# Reading a Helical Binder Against a Helix-Turn-Helix Domain

Our target is an HTH cro/C1-type domain-containing protein from Psychrobacter, possibly one domain of a longer chain. Domains of this family typically bind DNA. Our binder is a 76-residue minibinder. Structures and verdicts alike are computed, not measured: each verdict on binding rests on how a predicted interface scores.

Target sequence: MINTINWKAIVRDLLEGRTQLELQEITGVHQGVISDLKSGKPKPHLTYVNGAALLKAHQELCQNEPEEA

Starting binder sequence: MSEKRLERIHELFKNFYREMILDPDYPPSVKRKALENLRREENVSPKSYSEIMRMFDDTMRDVMEEDEKEKAKKAS

The predicted pose of the binder on its target:
Amino acid sequence: MINTINWKAIVRDLLEGRTQLELQEITGVHQGVISDLKSGKPKPHLTYVNGAALLKAHQELCQNEPEEA
Amino acid sequence: MSEKRLERIHELFKNFYREMILDPDYPPSVKRKALENLRREENVSPKSYSEIMRMFDDTMRDVMEEDEKEKAKKAS
Repeated sequence: MINTINWKAIVRDLLEGRTQLELQEITGVHQGVISDLKSGKPKPHLTYVNGAALLKAHQELCQNEPEEA
Repeated sequence: MSEKRLERIHELFKNFYREMILDPDYPPSVKRKALENLRREENVSPKSYSEIMRMFDDTMRDVMEEDEKEKAKKAS
């Protein structure tokens, strides 16, 4: 299933704890890209750099496990 | 972390690689590198979240290095 990554949901989760500007500073992904994904635009030609950064941040910030380091 | 959760996370990153491979904006050599890493990961059953993240970081490093080589060749 090529379309299994829900970028809108990923960005929505990331923005529950921070602003778009803060997320840009964390990930390096421009606010325009974040805004487009948040609005649900069909894949706005997301670069692999931007996609990787968003996925990594989502796993680290939104998939936080209670296994405490 | 349960095996089901690890498999779900691993599949998510593999799906990201698949989307990258299908992206028309990348040179074939970059997409080939991403495909090679995807194939390697399909043969692996990660035992920890840290292992998944390491493979992800390695893949992105490989792809970015290949992409930079292609850019340098075309820019010169």

Now the site. On the target, helices supply Trp7, Tyr48, Gly51, Ala52, Leu55, Lys56 and Gln59, while loops supply Asn3, Thr4, Ile5, His45, Leu46, Gln63, Asn64, Glu65 and Pro66. So we have a greasy, partly aromatic centre with polar and charged groups around it. The binder meets it mainly with its helices 1 and 3.

The starting design is our first incumbent. Each variant is compared with the incumbent of the moment and replaces it only if it is predicted to do better. Try to answer each question before reading on.

## 1. Ile9→Phe

Does Ile9→Phe strengthen or weaken the complex with the target?

Prediction: Weakens it, plainly; the incumbent stays.

Binder residue 9 lies on helix 1, where the isoleucine makes only slight contact with the target's Gln59. With phenylalanine, the model no longer places the complex confidently, so no new contact can be read. The larger aromatic ring may be hard to accommodate, but so slight an original contact does not really explain the result.

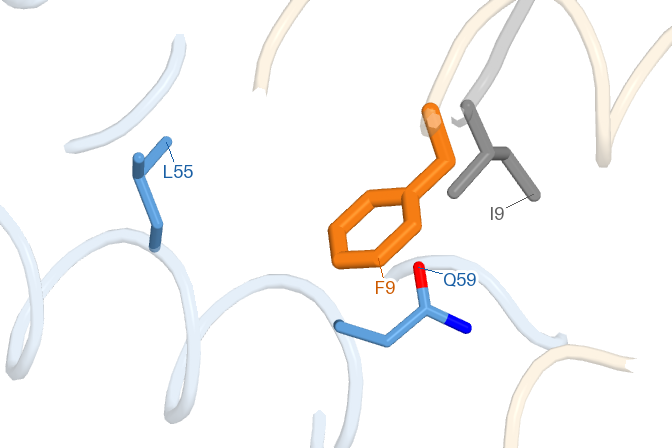
Close-up of Ile9→Phe, with the old side chain in gray, the new one in orange, and target residues Leu55 and Gln59 in blue. Each close-up shows one of several predicted models, with close polar atoms joined by dashes; the discussion ignores those that don't recur across predictions.

## 2. Phe16→Met

Quick sanity check on Phe16→Met: gain, loss, or wash?

Prediction: Loss, a plain one. The incumbent is kept.

Phe16, on helix 1 of the binder, reaches the middle of the site, touching the target's Ile5, Trp7, Tyr48, Gly51, Ala52 and Leu55. Methionine is also nonpolar, yet its variant has no reliable predicted arrangement. A likely reason is that methionine lacks the aromatic ring that fills this largely nonpolar patch.

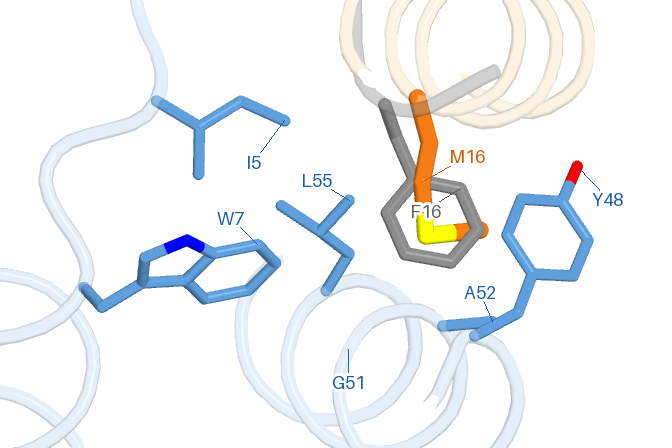
Close-up of Phe16→Met, with target residues Ile5, Trp7, Tyr48, Gly51, Ala52 and Leu55.

## 3. Leu22→Ile

Assuming the Leu22→Ile variant were built, would it beat the incumbent at binding the target?

Prediction: Probably not; they'd be about even. The incumbent stays.

Leu22 sits on the binder's helix 1 and rests against the target's Ile2. The isoleucine that replaces it holds no steady contact with the target. Since the predicted binding hardly moves, the Ile2 contact probably contributes little.

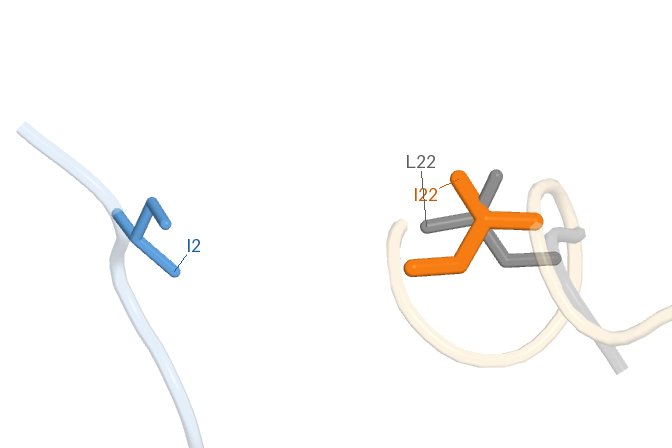
Close-up of Leu22→Ile, with target residue Ile2.

## 4. Phe13→Asp

Is Phe13→Asp tolerated without loss of predicted affinity?

Prediction: No, affinity is lost, and by a large margin. The incumbent is unchanged.

On helix 1 of the binder, Phe13 lies against Leu55 and Gln59 of the target. The aspartate variant gives no trustworthy pose from which to read replacement contacts. The inference is simple: a small, negatively charged side chain is a poor substitute for a large nonpolar one beside a leucine.

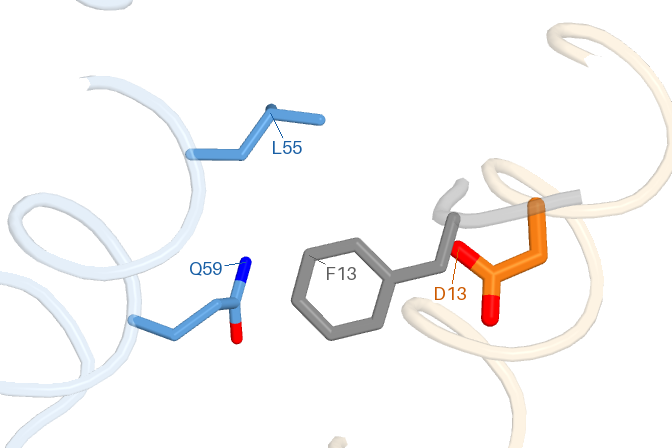
Close-up of Phe13→Asp, the variant laid onto the earlier design's pose, with target residues Leu55 and Gln59.

## 5. Phe16→Lys

Back to position 16. Is binding to the target diminished in the Phe16→Lys variant?

Prediction: Yes, greatly diminished. The incumbent holds.

The phenylalanine's contacts are the same broad set as before: Ile5, Trp7, Tyr48, Gly51, Ala52 and Leu55 on the target. With lysine the model cannot settle on a complex. Lysine is long enough to reach, but it carries a positive charge, which probably sits badly among so many nonpolar neighbours.

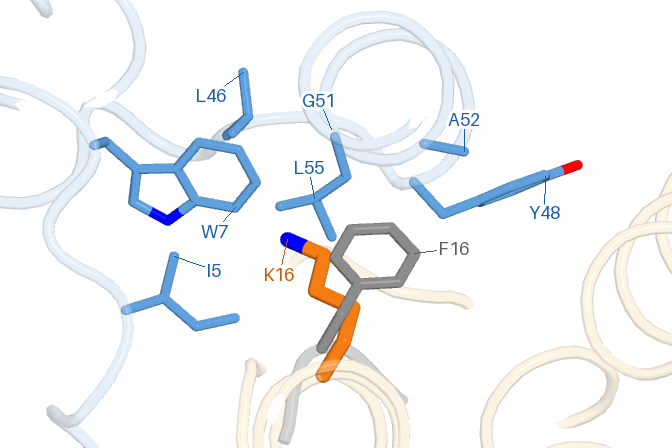
Close-up of Phe16→Lys, the variant laid onto the earlier design's pose, with target residues including Ile5, Trp7, Leu46, Tyr48 and Leu55.

## 6. Val63→Ala

If the binder carried Val63→Ala, would its binding to the target get stronger?

Prediction: No, it would weaken instead, by a plain margin. The incumbent stays.

Val63 is on the binder's helix 3, where it leans on the target's Tyr48. The alanine variant is not placed with confidence. Alanine is nonpolar too, so the likelier problem is size: it offers less surface to the tyrosine.

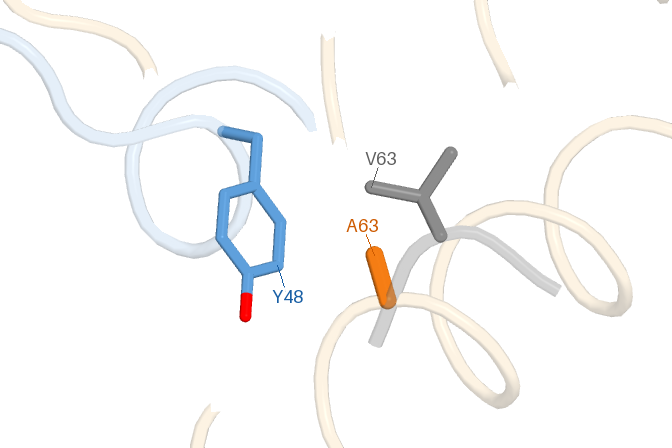
Close-up of Val63→Ala, with target residue Tyr48.

## 7. Met60→Phe

Does Met60→Phe strengthen or weaken the complex with the target?

Prediction: Weakens it, plainly, and the incumbent remains.

Met60, on helix 3 of the binder, touches Tyr48 and Ala52 of the target. Phenylalanine keeps the nonpolar character, but the predicted complex becomes uncertain. Perhaps the bulkier, more rigid ring does not suit a space that flexible methionine fills; without a dependable pose, this stays a guess.

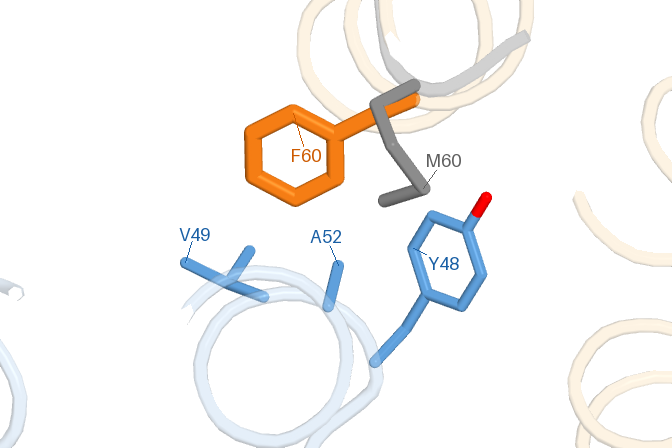
Close-up of Met60→Phe, with target residues Tyr48, Val49 and Ala52.

## 8. Phe16→Ser

Quick sanity check on Phe16→Ser: gain, loss, or wash?

Prediction: Loss, and a large one. The incumbent is retained.

Once more the phenylalanine gives up its place against Ile5, Trp7, Tyr48, Gly51, Ala52 and Leu55 of the target, and no dependable arrangement takes over. Serine is both small and polar, so it probably can neither fill the space nor match its nonpolar surroundings.

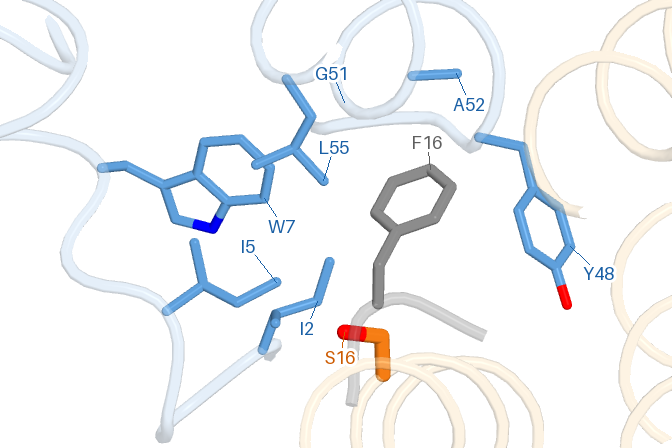
Close-up of Phe16→Ser, with target residues including Ile2, Ile5, Trp7, Tyr48, Ala52 and Leu55.

## 9. Asp57→Lys

Assuming the Asp57→Lys variant were built, would it beat the incumbent at binding the target?

Prediction: Probably not; it would fall plainly short. The incumbent stays.

Asp57, on the binder's helix 3, forms a salt bridge with the target's Lys56. The substitution reverses its charge, and the model finds no firm pose. Two positive side chains would now face one another where opposite charges used to pair, so repulsion is a reasonable inference.

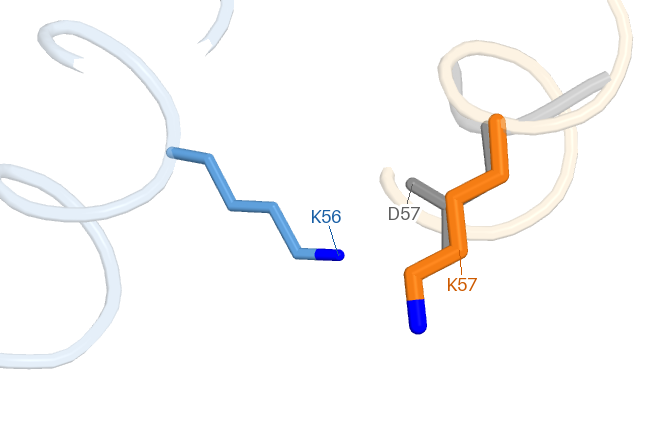
Close-up of Asp57→Lys, the variant laid onto the earlier design's pose, with target residue Lys56.

## 10. Phe16→Ala

Is Phe16→Ala tolerated without loss of predicted affinity?

Prediction: No, affinity is lost, again by a large margin. The incumbent stands.

Alanine is nonpolar, so it separates polarity from size. The incumbent's phenylalanine spans six target residues, from Ile5 and Trp7 to Leu55; the alanine variant yields no confident complex. Being nonpolar is evidently not enough here, and the missing bulk is the likely reason.

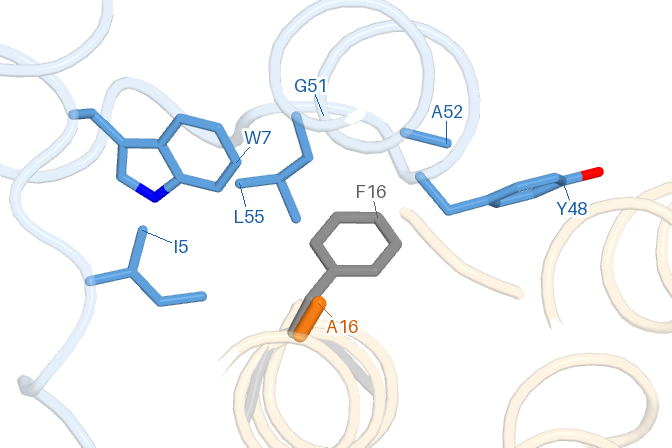
Close-up of Phe16→Ala, the variant laid onto the earlier design's pose, with target residues Ile5, Trp7, Tyr48, Gly51, Ala52 and Leu55.

## 11. Tyr49→His

Is binding to the target diminished in the Tyr49→His variant?

Prediction: No; it is enhanced, by a plain margin. This variant becomes the incumbent, and His49 is carried forward.

Tyr49, on helix 3 of the binder, packs against the target's Gln59 and hydrogen-bonds to its backbone. His49 still packs there, but its hydrogen bond now goes to the Gln59 side chain. Elsewhere, the binder's Arg5 gains a hydrogen bond to the backbone of the target's Gln63, and Met53 now touches Gln59. A smaller polar ring seems to suit Gln59, though the added contacts may account for part of the gain.

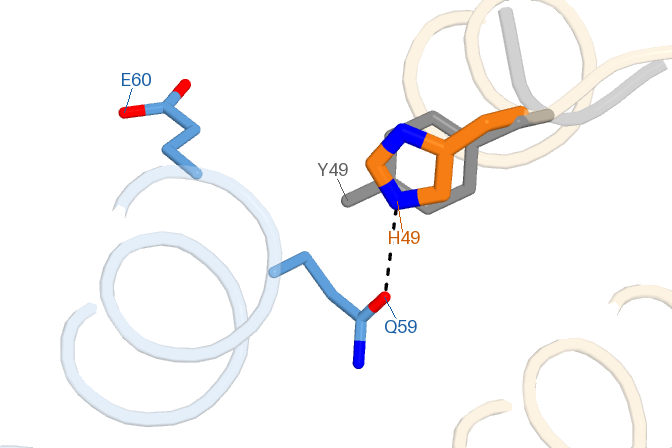
Close-up of Tyr49→His, with target residues Gln59 and Glu60.

## 12. Phe56→Asn

If the binder carried Phe56→Asn, would its binding to the target get stronger?

Prediction: No, it would weaken instead, and severely. The incumbent with His49 stays.

Phe56 is on the binder's helix 3 and packs against the target's Ala52. With asparagine the predicted complex loses its definition. Asparagine is polar and has no aromatic ring, a poor match, we may infer, for a nonpolar contact.

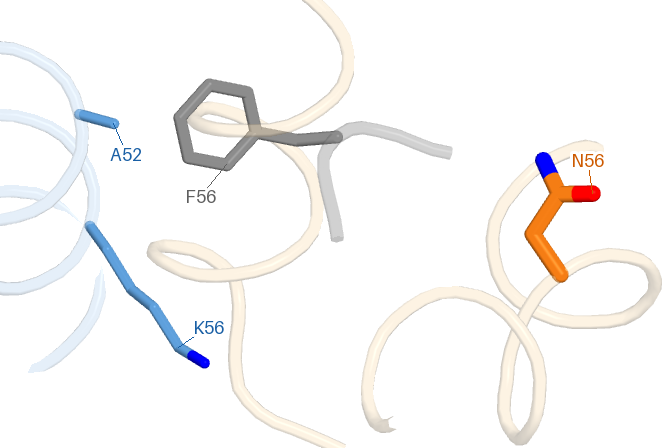
Close-up of Phe56→Asn, the variant laid onto the earlier design's pose, with target residues Ala52 and Lys56.

## 13. Glu19→Gln

Does Glu19→Gln strengthen or weaken the complex with the target?

Prediction: Does neither; the two are about level. The incumbent stays.

Glu19, on helix 1 of the binder, packs on the target's Ile5 and hydrogen-bonds to its backbone. Gln19 keeps the packing, but the hydrogen bond is no longer seen. Glutamine is close to glutamate in size and lacks its charge, so neither that charge nor that bond appears to matter much here.

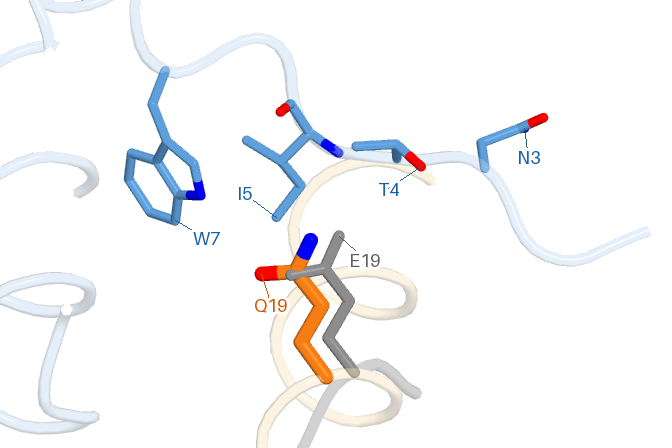
Close-up of Glu19→Gln, with target residues Asn3, Thr4, Ile5 and Trp7.

## 14. Val63→Ile

Position 63 again. Quick sanity check on Val63→Ile: gain, loss, or wash?

Prediction: Wash. The incumbent is kept.

Valine and isoleucine both pack against the target's Tyr48 from helix 3 of the binder. Isoleucine is slightly larger and equally nonpolar. The contact survives, and the extra bulk appears to bring no added benefit.

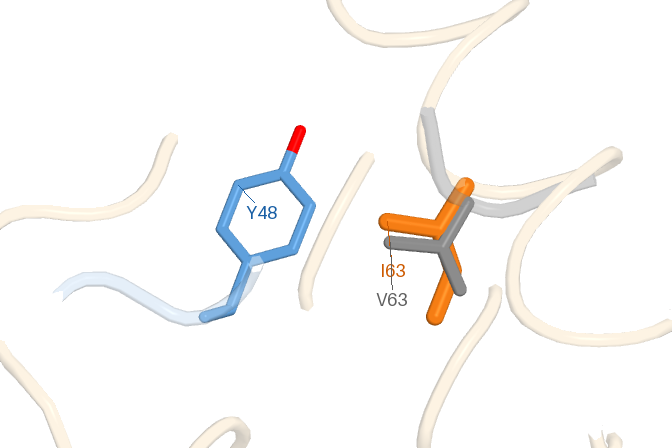
Close-up of Val63→Ile, with target residue Tyr48.

## 15. Phe56→Ile

Assuming the Phe56→Ile variant were built, would it beat the incumbent at binding the target?

Prediction: Probably not; it would fall far short. The incumbent remains.

Here the replacement is nonpolar, unlike asparagine at the same position. Even so, the phenylalanine's contact with the target's Ala52 gives way to a complex the model cannot place securely. Greasiness alone seems insufficient; the aromatic ring itself may be what counts.

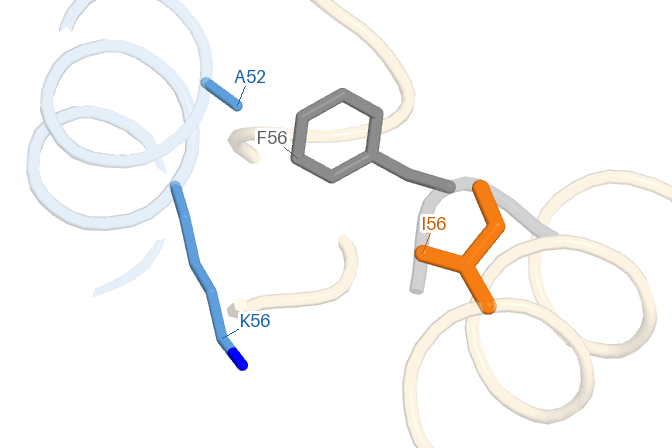
Close-up of Phe56→Ile, the variant laid onto the earlier design's pose, with target residues Ala52 and Lys56.

## 16. Tyr26→Asn

Is Tyr26→Asn tolerated without loss of predicted affinity?

Prediction: Yes, and affinity even improves, by a large margin. This variant becomes the incumbent, with Asn26 joining His49.

Tyr26 lies in a loop of the binder, where it packs on the target's Tyr48 and hydrogen-bonds to its backbone. Asn26 is smaller and makes only passing contact with Tyr48. Judged locally, that looks like a step backward, so the contacts at this position do not explain the gain.

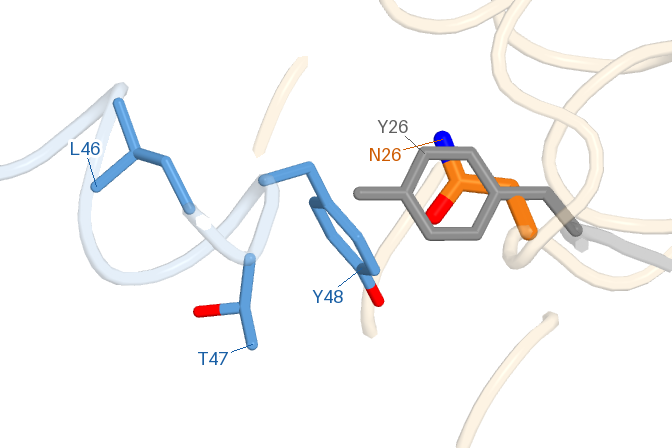
Close-up of Tyr26→Asn, with target residues Leu46, Thr47 and Tyr48.

## The best design

The last incumbent is the best overall. It carries Tyr49→His and Tyr26→Asn, and is predicted to bind far better than the starting design, with a confidently modelled interface.

Best binder sequence: MSEKRLERIHELFKNFYREMILDPDNPPSVKRKALENLRREENVSPKSHSEIMRMFDDTMRDVMEEDEKEKAKKAS

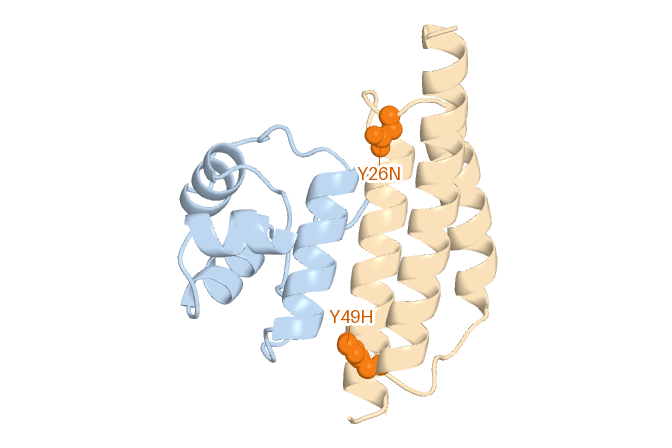
The whole final complex, with the target in pale blue, the binder in pale orange, and the side chains that differ from the start as orange spheres.

## What this target wants from a binder

The predictions favor a nonpolar core built from helices 1 and 3. Its centre is Phe16, set among Ile5, Trp7, Tyr48, Gly51, Ala52 and Leu55 of the target. Methionine, lysine, serine and alanine all do worse there, so keep a large aromatic side chain and avoid small or charged ones. Phe56, against Ala52, also looks best left aromatic, since both asparagine and isoleucine cost a great deal. At Phe13, beside Leu55 and Gln59, avoid aspartate.

Around Tyr48, position 63 needs a branched nonpolar side chain: valine and isoleucine are level, while alanine is too little. Met60 is favored over phenylalanine. Leu12 and Met20 also add nonpolar contacts, though neither is tested.

At the rim, match charge and polarity. Keep Asp57 negative opposite Lys56, and favor His49 over tyrosine beside Gln59. In the best design, the binder's Arg5 and Arg8 also form salt bridges with the target's Glu65, but no variant tests their worth.

Some positions leave more freedom. Leu22→Ile and Glu19→Gln change little. Ile9→Phe is unfavorable despite isoleucine's faint contact. Asn26 is strongly favored over tyrosine for reasons the contacts do not reveal, a reminder that counting local contacts does not always foretell the prediction.